The target is the RNA polymerase sigma factor (Sigma-70 family) from Negativicoccus succinicivorans.

Target sequence: METSYLTANDIDLMTAAQDGDAIAATVLYRRYLPLIHATARTFFTRDRDELLAVIRFAFWEAVGRYDKSRGVPVAGYLKTQLRYAAWNACAKHARTDQRANGGDTDTLPLSAPPREQPDVTYDRKELYRALHAALLTLPQRQRRVIYGVFFRQQTRGELARELHCTPQAISALKRRALDALRRKLAAYAPDKP

Starting minibinder: DSEIMKFTLAIYIYLYGSQYSDEELVKALYEVFKEQYPGLSYEDFKRLFKEVKNYPALKSNFQ

Predicted complex (target, then binder):
């Protein structure tokens, strides 16, 4: 990892991450891990891992939406965005309290095993981070559709209403987004058995 | 983190599900996911795969 990433200011990291720089995205994420965990601690939940997952996704969505020209400091912006996401998740969680509790409290459940430890790189061995870096490179409406479909399990009709477009436009946005993700994630494609 | 794992799995199933049978895909994806999740057993992964395969996003009628 280049030392310049570790000392870069937040605006430069946000801009680089928005342009698809996976190292910048990883450094930014690690810098704000304390805020993510602190945000999770301020809300009561029966499923801490689920709340952390929602806050992590909100972090990446917020990074993609950040507009430096509006002059809002990055830290304050992220704090507001993460609190809103946590609050909204806790309201939904109160209505659906039968969810299974799984996973642990960090970004990944376990470290890689020692037996076969390839050089640790942020972009090649981490499916999770590769996906989210790729998502940050999508235009905002395409990213919204991917989160809506695959994370929030929204229907085409719900997304069309939310984005004020036709269901056909949602289908086109989804197709374009997944085509782009397929290209960007080609290095992580499963080997045929 | 199970919710992030399921989100990630759903996208990969969508991207590659038409190229492989379910049996082929679950085996291939496990080889990738076990690198990121060393404590993940194949039986647990199969259960997650089946759960995620039932998501509305992966049903053919969404499109």
């Amino acid at each position: 990892m280049e030392t310049s990433y570790l000392t870069a200011n937040d605006i430069d990291l946000m801009t680089a991450a928005q342009d698809g720089d996976a190292i910048a995205a990883t450094v930014l994420y690690r810098r704000y891990l304390p805020l993510i965990h602190a945000t999770a601690r301020t809300f009561f939940t029966r499923d801490r891992d689920e709340l952390l997952a929602v806050i992590r996704f909100a972090f990446w969505e917020a990074v993609g939406r950040y507009d430096k020209s509006r002059g809002v400091p990055v830290a304050g912006y992220l704090k507001t965005q993460l609190r809103y996401a946590a609050w909204n998740a806790c309201a939904k969680h109160a209505r659906t309290d039968q969810r299974a509790n799984g996973g642990d409290t960090d970004t990944l459940p376990l470290s890689a095993p020692p037996r076969e430890q390839p050089d640790v790189t942020y972009d090649r061995k981490e499916l999770y981070r590769a996906l989210h870096a790729a998502l940050l490179t999508l235009p905002q409406r395409q990213r919204r559709v991917i989160y809506g479909v695959f994370f929030r399990q929204q229907t085409r009709g719900e997304l069309a209403r939310e984005l004020h477009c036709t269901p056909q436009a949602i289908s086109a946005l989804k197709r374009r987004a997944l085509d782009a993700l397929r290209r960007k994630l080609a290095a992580y494609a499963p080997d045929k058995p | 983190d199970s919710e992030i794992m399921k989100f990630t799995l759903a996208i990969y199933i969508y991207l590659y599900g038409s190229q492989y049978s379910d049996e082929e895909l679950v085996k291939a994806l496990y080889e990738v996911f076990k690198e990121q999740y060393p404590g993940l057993s194949y039986e647990d992964f199969k259960r997650l795969f089946k759960e995620v395969k039932n998501y509305p996003a992966l049903k053919s009628n969404f499109q």

All structures and binding outcomes here are computational predictions, and none has been measured.

## Trial 1: Y55D

Y55D is predicted to weaken binding greatly. In the starting design, which is the first parent, Y55 sits in a binder loop and rests against target Q153. With aspartate there, the calculation finds no reliable placement for the binder. A short, charged side chain probably cannot replace the ring's broad surface, although this contact alone hardly explains so large a loss.

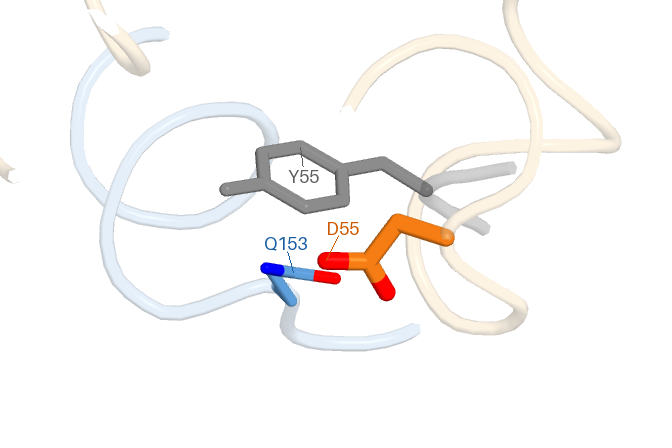
Y55D laid onto the parent's pose beside target Q153, with the old side chain gray, the new one orange and target residues blue. Throughout, dashed lines are the polar contacts of just the one model drawn; some don't hold up in repeat predictions, and the text doesn't count them.

## Trial 2: I4R

I4R leaves predicted binding about the same and is not kept. I4, in the binder's first helix, lies against target R56. The pose shifts with arginine, which meets target Y128 instead. It may be avoiding the like charge of R56, trading one contact for another of similar value.

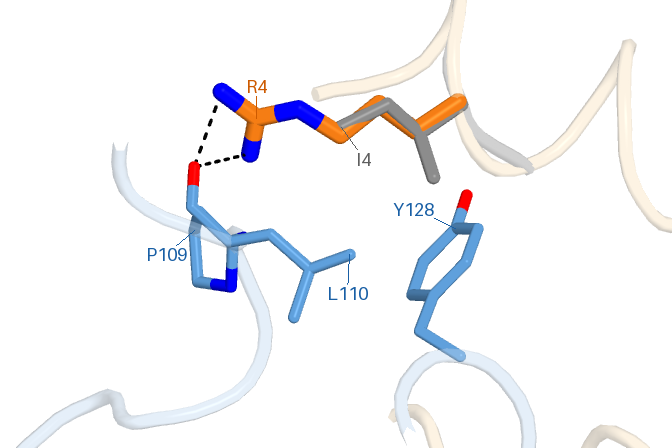
I4R with target P109, L110 and Y128, the parent laid onto the new pose.

## Trial 3: A57N

The calculation disfavors A57N. The parent's loop alanine touches target V149 and F150, whereas asparagine hydrogen bonds to the backbone of target Q153 and Q154. Nearby, binder L58 reaches target F150 and binder N61 bonds to target K174, but binder F62 leaves target V149, T155 and K174. The new contacts apparently do not repay the lost packing, so alanine stays.

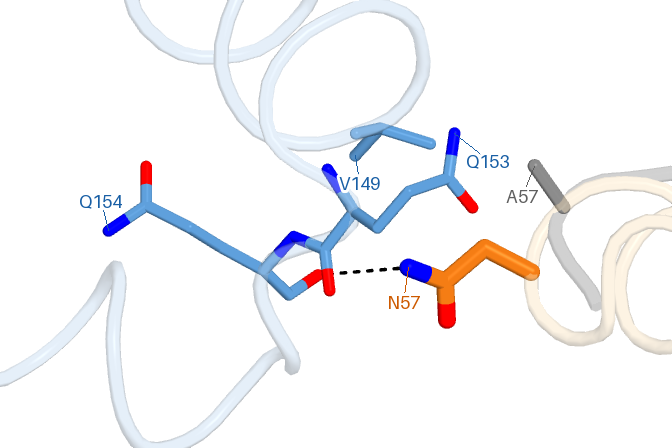
A57N with target V149, Q153 and Q154, the parent laid onto the new pose.

## Trial 4: I11P

I11P is predicted to destabilize the complex severely. Binder I11 extends from the middle of the first helix onto target L131 and F150, and the proline variant has no dependable pose. Proline lacks the backbone NH that a helix needs, so it probably distorts the helix as well as removing a hydrophobic contact.

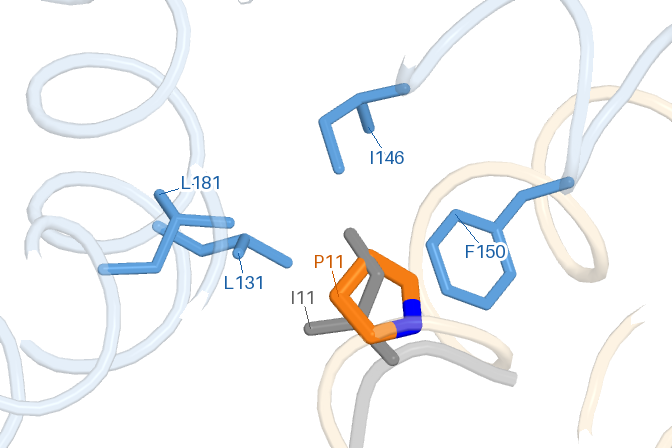
I11P with target L131, I146, F150 and L181.

## Trial 5: I11Y

With I11Y, the design is predicted to bind far worse. Isoleucine's fit against target L131 and F150 again gives way to an uncertain placement. Tyrosine can sit in a helix, so the likelier problem is a bulky ring and polar hydroxyl in a tight, nonpolar space. The parent keeps I11.

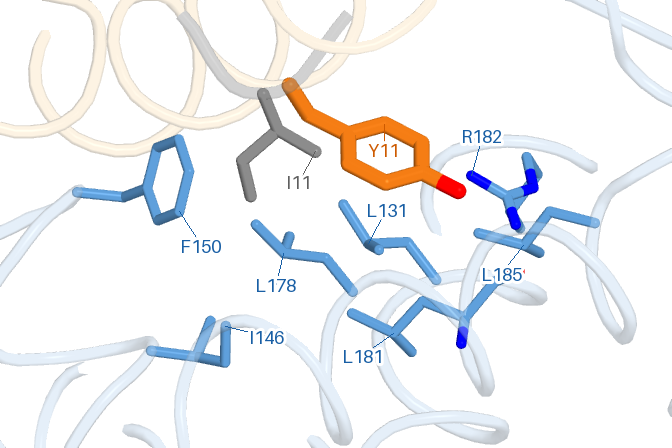
I11Y among target L131, I146, F150, L178, L181, R182 and L185.

## Trial 6: E35V

E35V is predicted to strengthen binding and is carried forward. E35, in the binder's second helix, has no consistent partner on the target, while valine touches target T121. The pose also shifts: binder E3 forms a salt bridge with target R83, binder I4 meets target F43, and binder F7 meets target W87. The benefit could come from the small nonpolar contact, the repositioning or both.

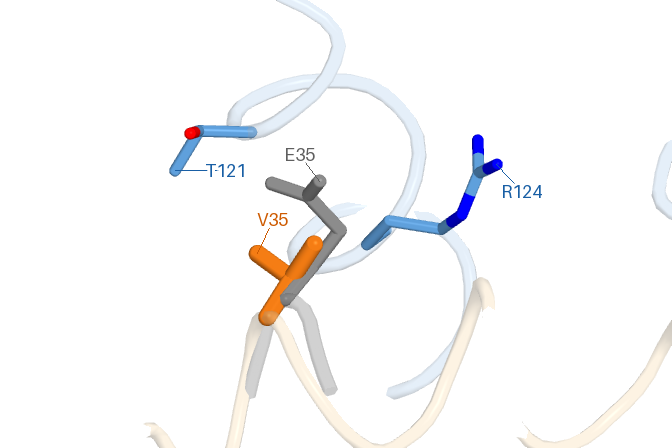
E35V with target T121 and R124, the parent laid onto the new pose.

## Trial 7: I4E

I4E is favored by the calculation, making E35V+I4E the parent. Where isoleucine touches target F43, glutamate lies along target R56 and Y128 and forms a salt bridge with R56. As the binder moves, its E3 loses the bridge to target R83, and its F7 trades target W87 for F57 and Y147. Arginine at position 4 brings no gain in the starting design, so the advantage plausibly comes from negative charge near a basic residue, beyond simply being polar.

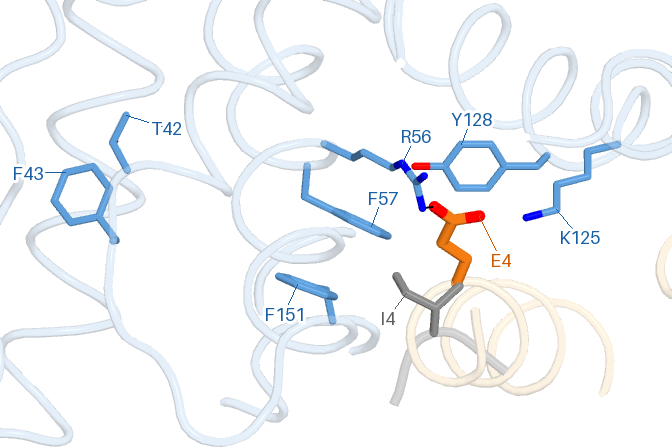
I4E with nearby target residues, including F43, R56, F57 and Y128.

## Trial 8: Q36R

Q36R is computed to be strongly unfavorable. Q36, in the binder's second helix, hydrogen bonds to the backbone of target E126 and L127 and leans on L127. Arginine finds no lasting contact, and in the shifted pose binder T8 leaves target L127 while binder Y12 loses its bond to the backbone of target Y188. Despite some gains elsewhere, the longer, charged side chain seems unable to replace glutamine as an anchor.

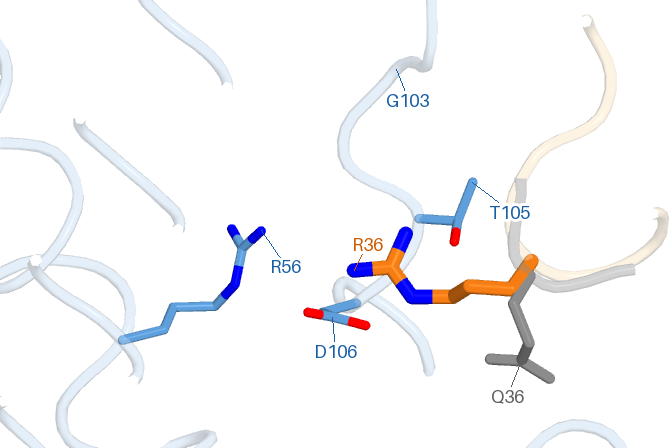
Q36R with target R56, G103, T105 and D106, the parent laid onto the new pose.

## Trial 9: Y12L

Y12L is predicted to stabilize the complex, and the parent becomes E35V+I4E+Y12L. In the binder's first helix, Y12 touches target L127 and P190 and bonds to the backbone of target Y188. Leucine gives up that bond and settles against target L127 and L131, an aliphatic pair that may suit it better than a ring.

The accompanying shift in pose may contribute too. Binder E3, E4 and T8 gain contact with target F151, H132 and Y128, respectively, although binder F7 leaves target F57 and L131.

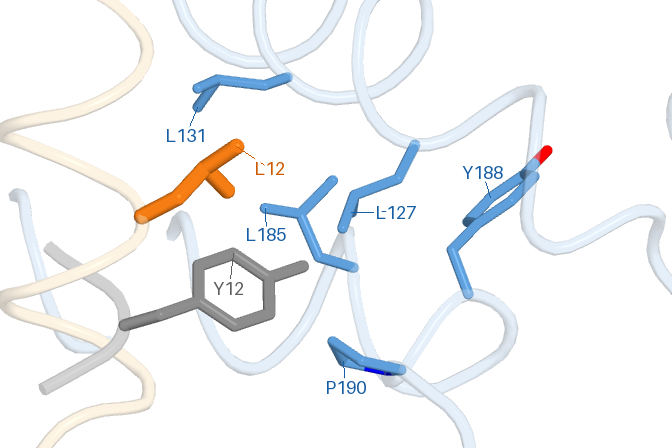
Y12L with target L127, L131, L185, Y188 and P190.

## Trial 10: Q36R

Repeated on this parent, Q36R makes little difference to predicted binding and is not adopted. Binder Q36 now simply rests on target Y128. Arginine preserves that contact and adds target F44. The contrast with trial 8 probably arises because glutamine no longer has backbone hydrogen bonds to lose: the cost of an edit depends on the pose it is made in.

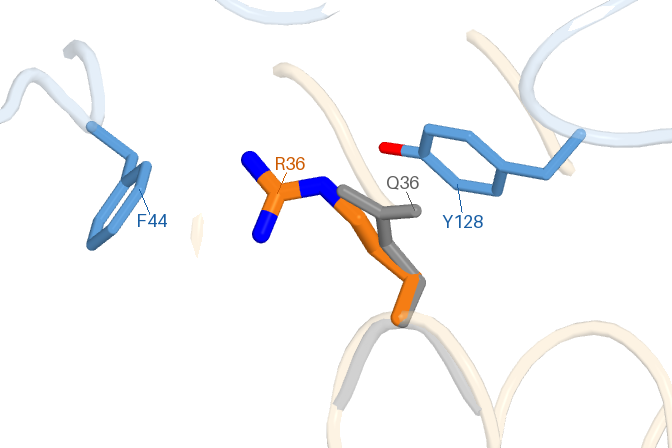
Q36R with target F44 and Y128, the parent laid onto the new pose.

## Trial 11: T8K

T8K is computed to be roughly neutral, so threonine stays. From the binder's first helix, T8 touches target Y128 and hydrogen bonds to target H132. Lysine does both and also lays its long chain against target L131 and H132. However, binder E4 loses its bond to Y128 and its contact with H132, which may cancel the gain.

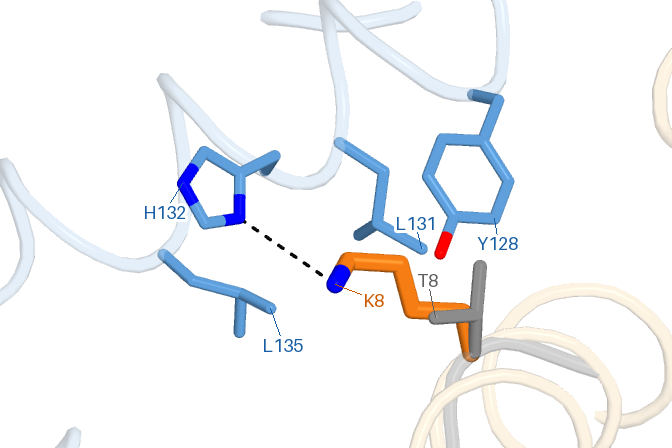
T8K with target Y128, L131, H132 and L135, the parent laid onto the new pose.

## Trial 12: N54K

The calculation neither favors nor disfavors N54K, and the parent is unchanged. At this position in the binder's third helix, neither side chain consistently reaches the target, so the added charge presumably has little to act on.

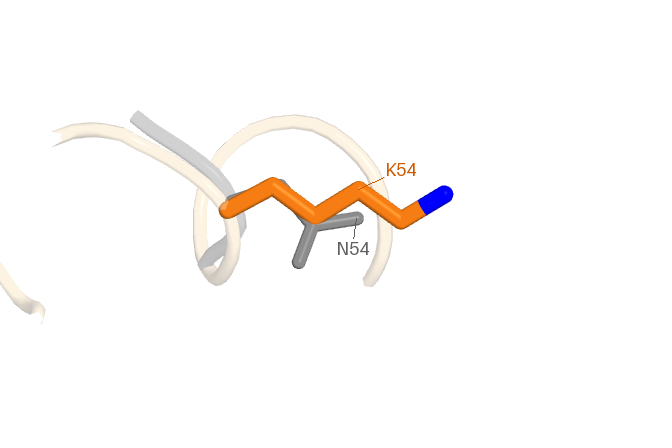
N54K, with no target residue close enough to be drawn.

## Trial 13: L12E

L12E is predicted to weaken binding sharply. Binder L12 nestles against target L127 and L131, while the glutamate variant cannot be placed with confidence. Tyrosine and leucine both offer this patch a nonpolar surface. A carboxylate would probably have to shed water there without a compensating partner.

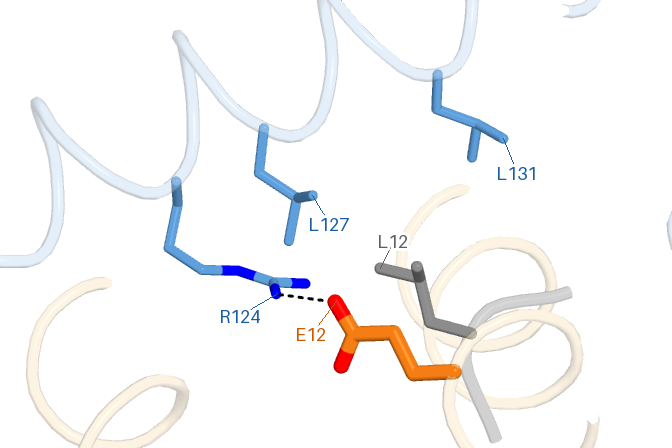
L12E with target R124, L127 and L131.

## Trial 14: L29D

The L29D variant is predicted to bind worse. L29, in the binder's second helix, only grazes target L127 and P190. Aspartate makes a salt bridge with target R124 and a hydrogen bond to target Y128, but binder E4, T8 and Q19 lose their hydrogen bonds to target Y128, H132 and K192, respectively. Those losses may outweigh the attractive local chemistry, and leucine may also support the binder's own core.

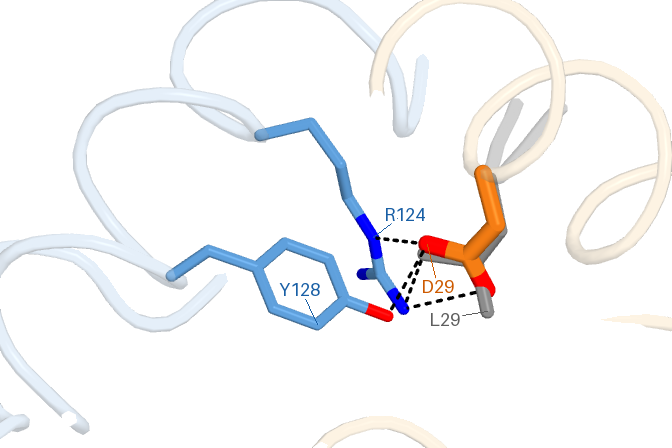
L29D with target R124 and Y128, the parent laid onto the new pose.

## Trial 15: S60P

Predicted binding is essentially unchanged by S60P, which is not kept. Neither residue holds a contact with the target from this binder loop. The loop appears to tolerate proline, even though binder A57 slips off target F150.

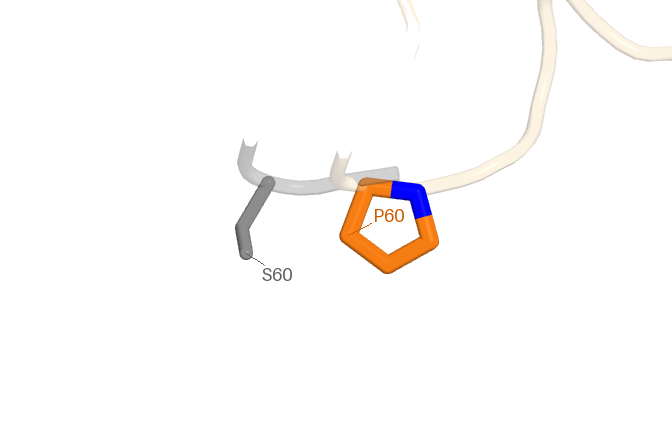
S60P, with no target residue near enough to show.

## Trial 16: Y14I

Y14I is computed to be unfavorable. Y14, in the binder's first helix, spans target F150, K174 and L178. Isoleucine retains F150 and L178 but loses K174, and new contacts from binder L15 and Y16 do not make up the difference. The site seems to reward the ring's reach and flat face beyond hydrophobicity alone.

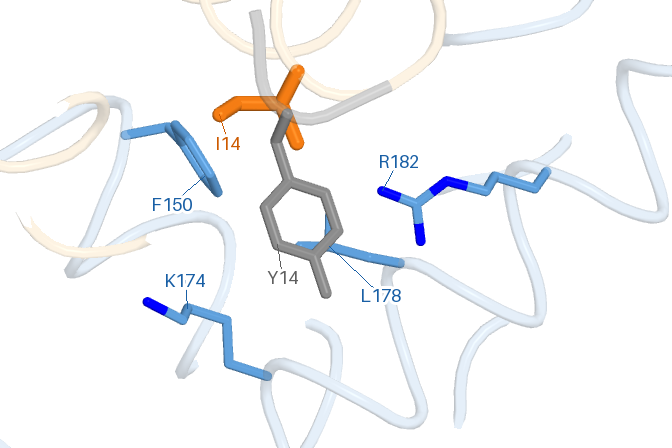
Y14I with target F150, K174, L178 and R182.

## Trial 17: F7R

F7R is heavily disfavored by the calculation. From the binder's first helix, F7 fills a hydrophobic pocket lined by target L135, I146, Y147, F150 and F151. Arginine keeps only F151. It probably leaves the pocket poorly filled while bringing a charge to a nonpolar surface.

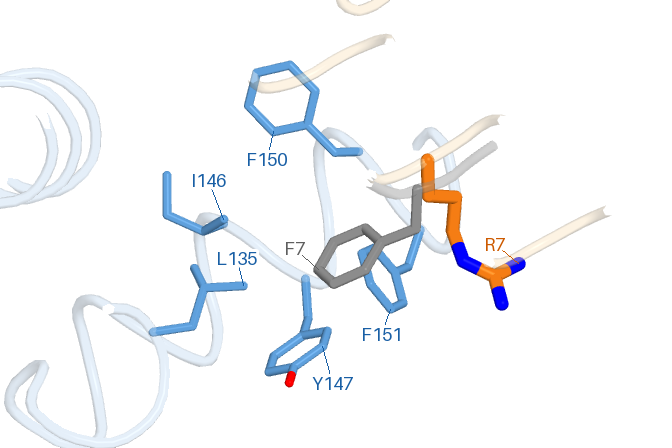
F7R with target L135, I146, Y147, F150 and F151.

## The resulting design

The best design carries I4E+Y12L+E35V and is predicted to bind far better than the start.

Final sequence: DSEEMKFTLAILIYLYGSQYSDEELVKALYEVFKVQYPGLSYEDFKRLFKEVKNYPALKSNFQ

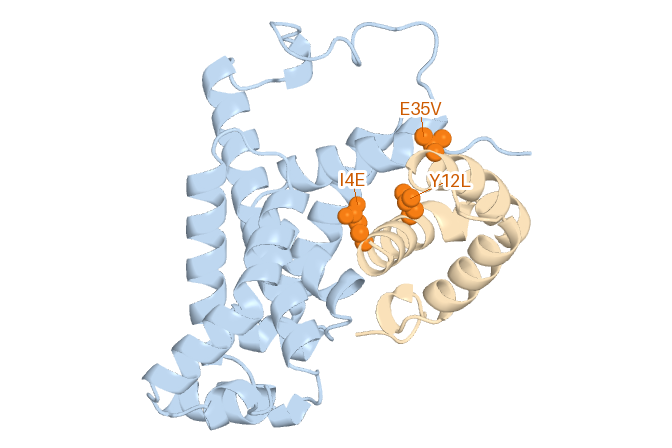
The final complex, with the target pale blue, the binder pale orange and the side chains from I4E+Y12L+E35V as orange spheres.

## What this target wants from a binder

The predictions favor a helix with a closely fitted hydrophobic face. On the binder, that means aromatic F7 in the pocket around target I146 and F150, compact I11 against target L131 and F150, leucine at position 12 against target L127 and L131, and a Y14 ring that reaches target K174.

Beside that face, the calculation prefers glutamate at binder position 4, paired with a target arginine (R56 at first, R83 in the final pose). It also prefers valine to glutamate at binder position 35, which ends up against target K125. Target Y128 gathers contacts from both the first and second binder helices, and the hydrogen bonds from binder E4 and T8 to target Y128 and H132 look worth preserving. In the binder's last loop, aromatic Y55 and small A57 are favored over the polar replacements tried.

The predictions argue against charge at binder positions 7 and 12, aspartate at 29 or 55, and proline or tyrosine at 11. Edits at binder positions 54 and 60, away from the target, gain nothing, and arginine at 36 is neutral or very costly depending on the parent. A new salt bridge or hydrogen bond is best judged together with the contacts it displaces.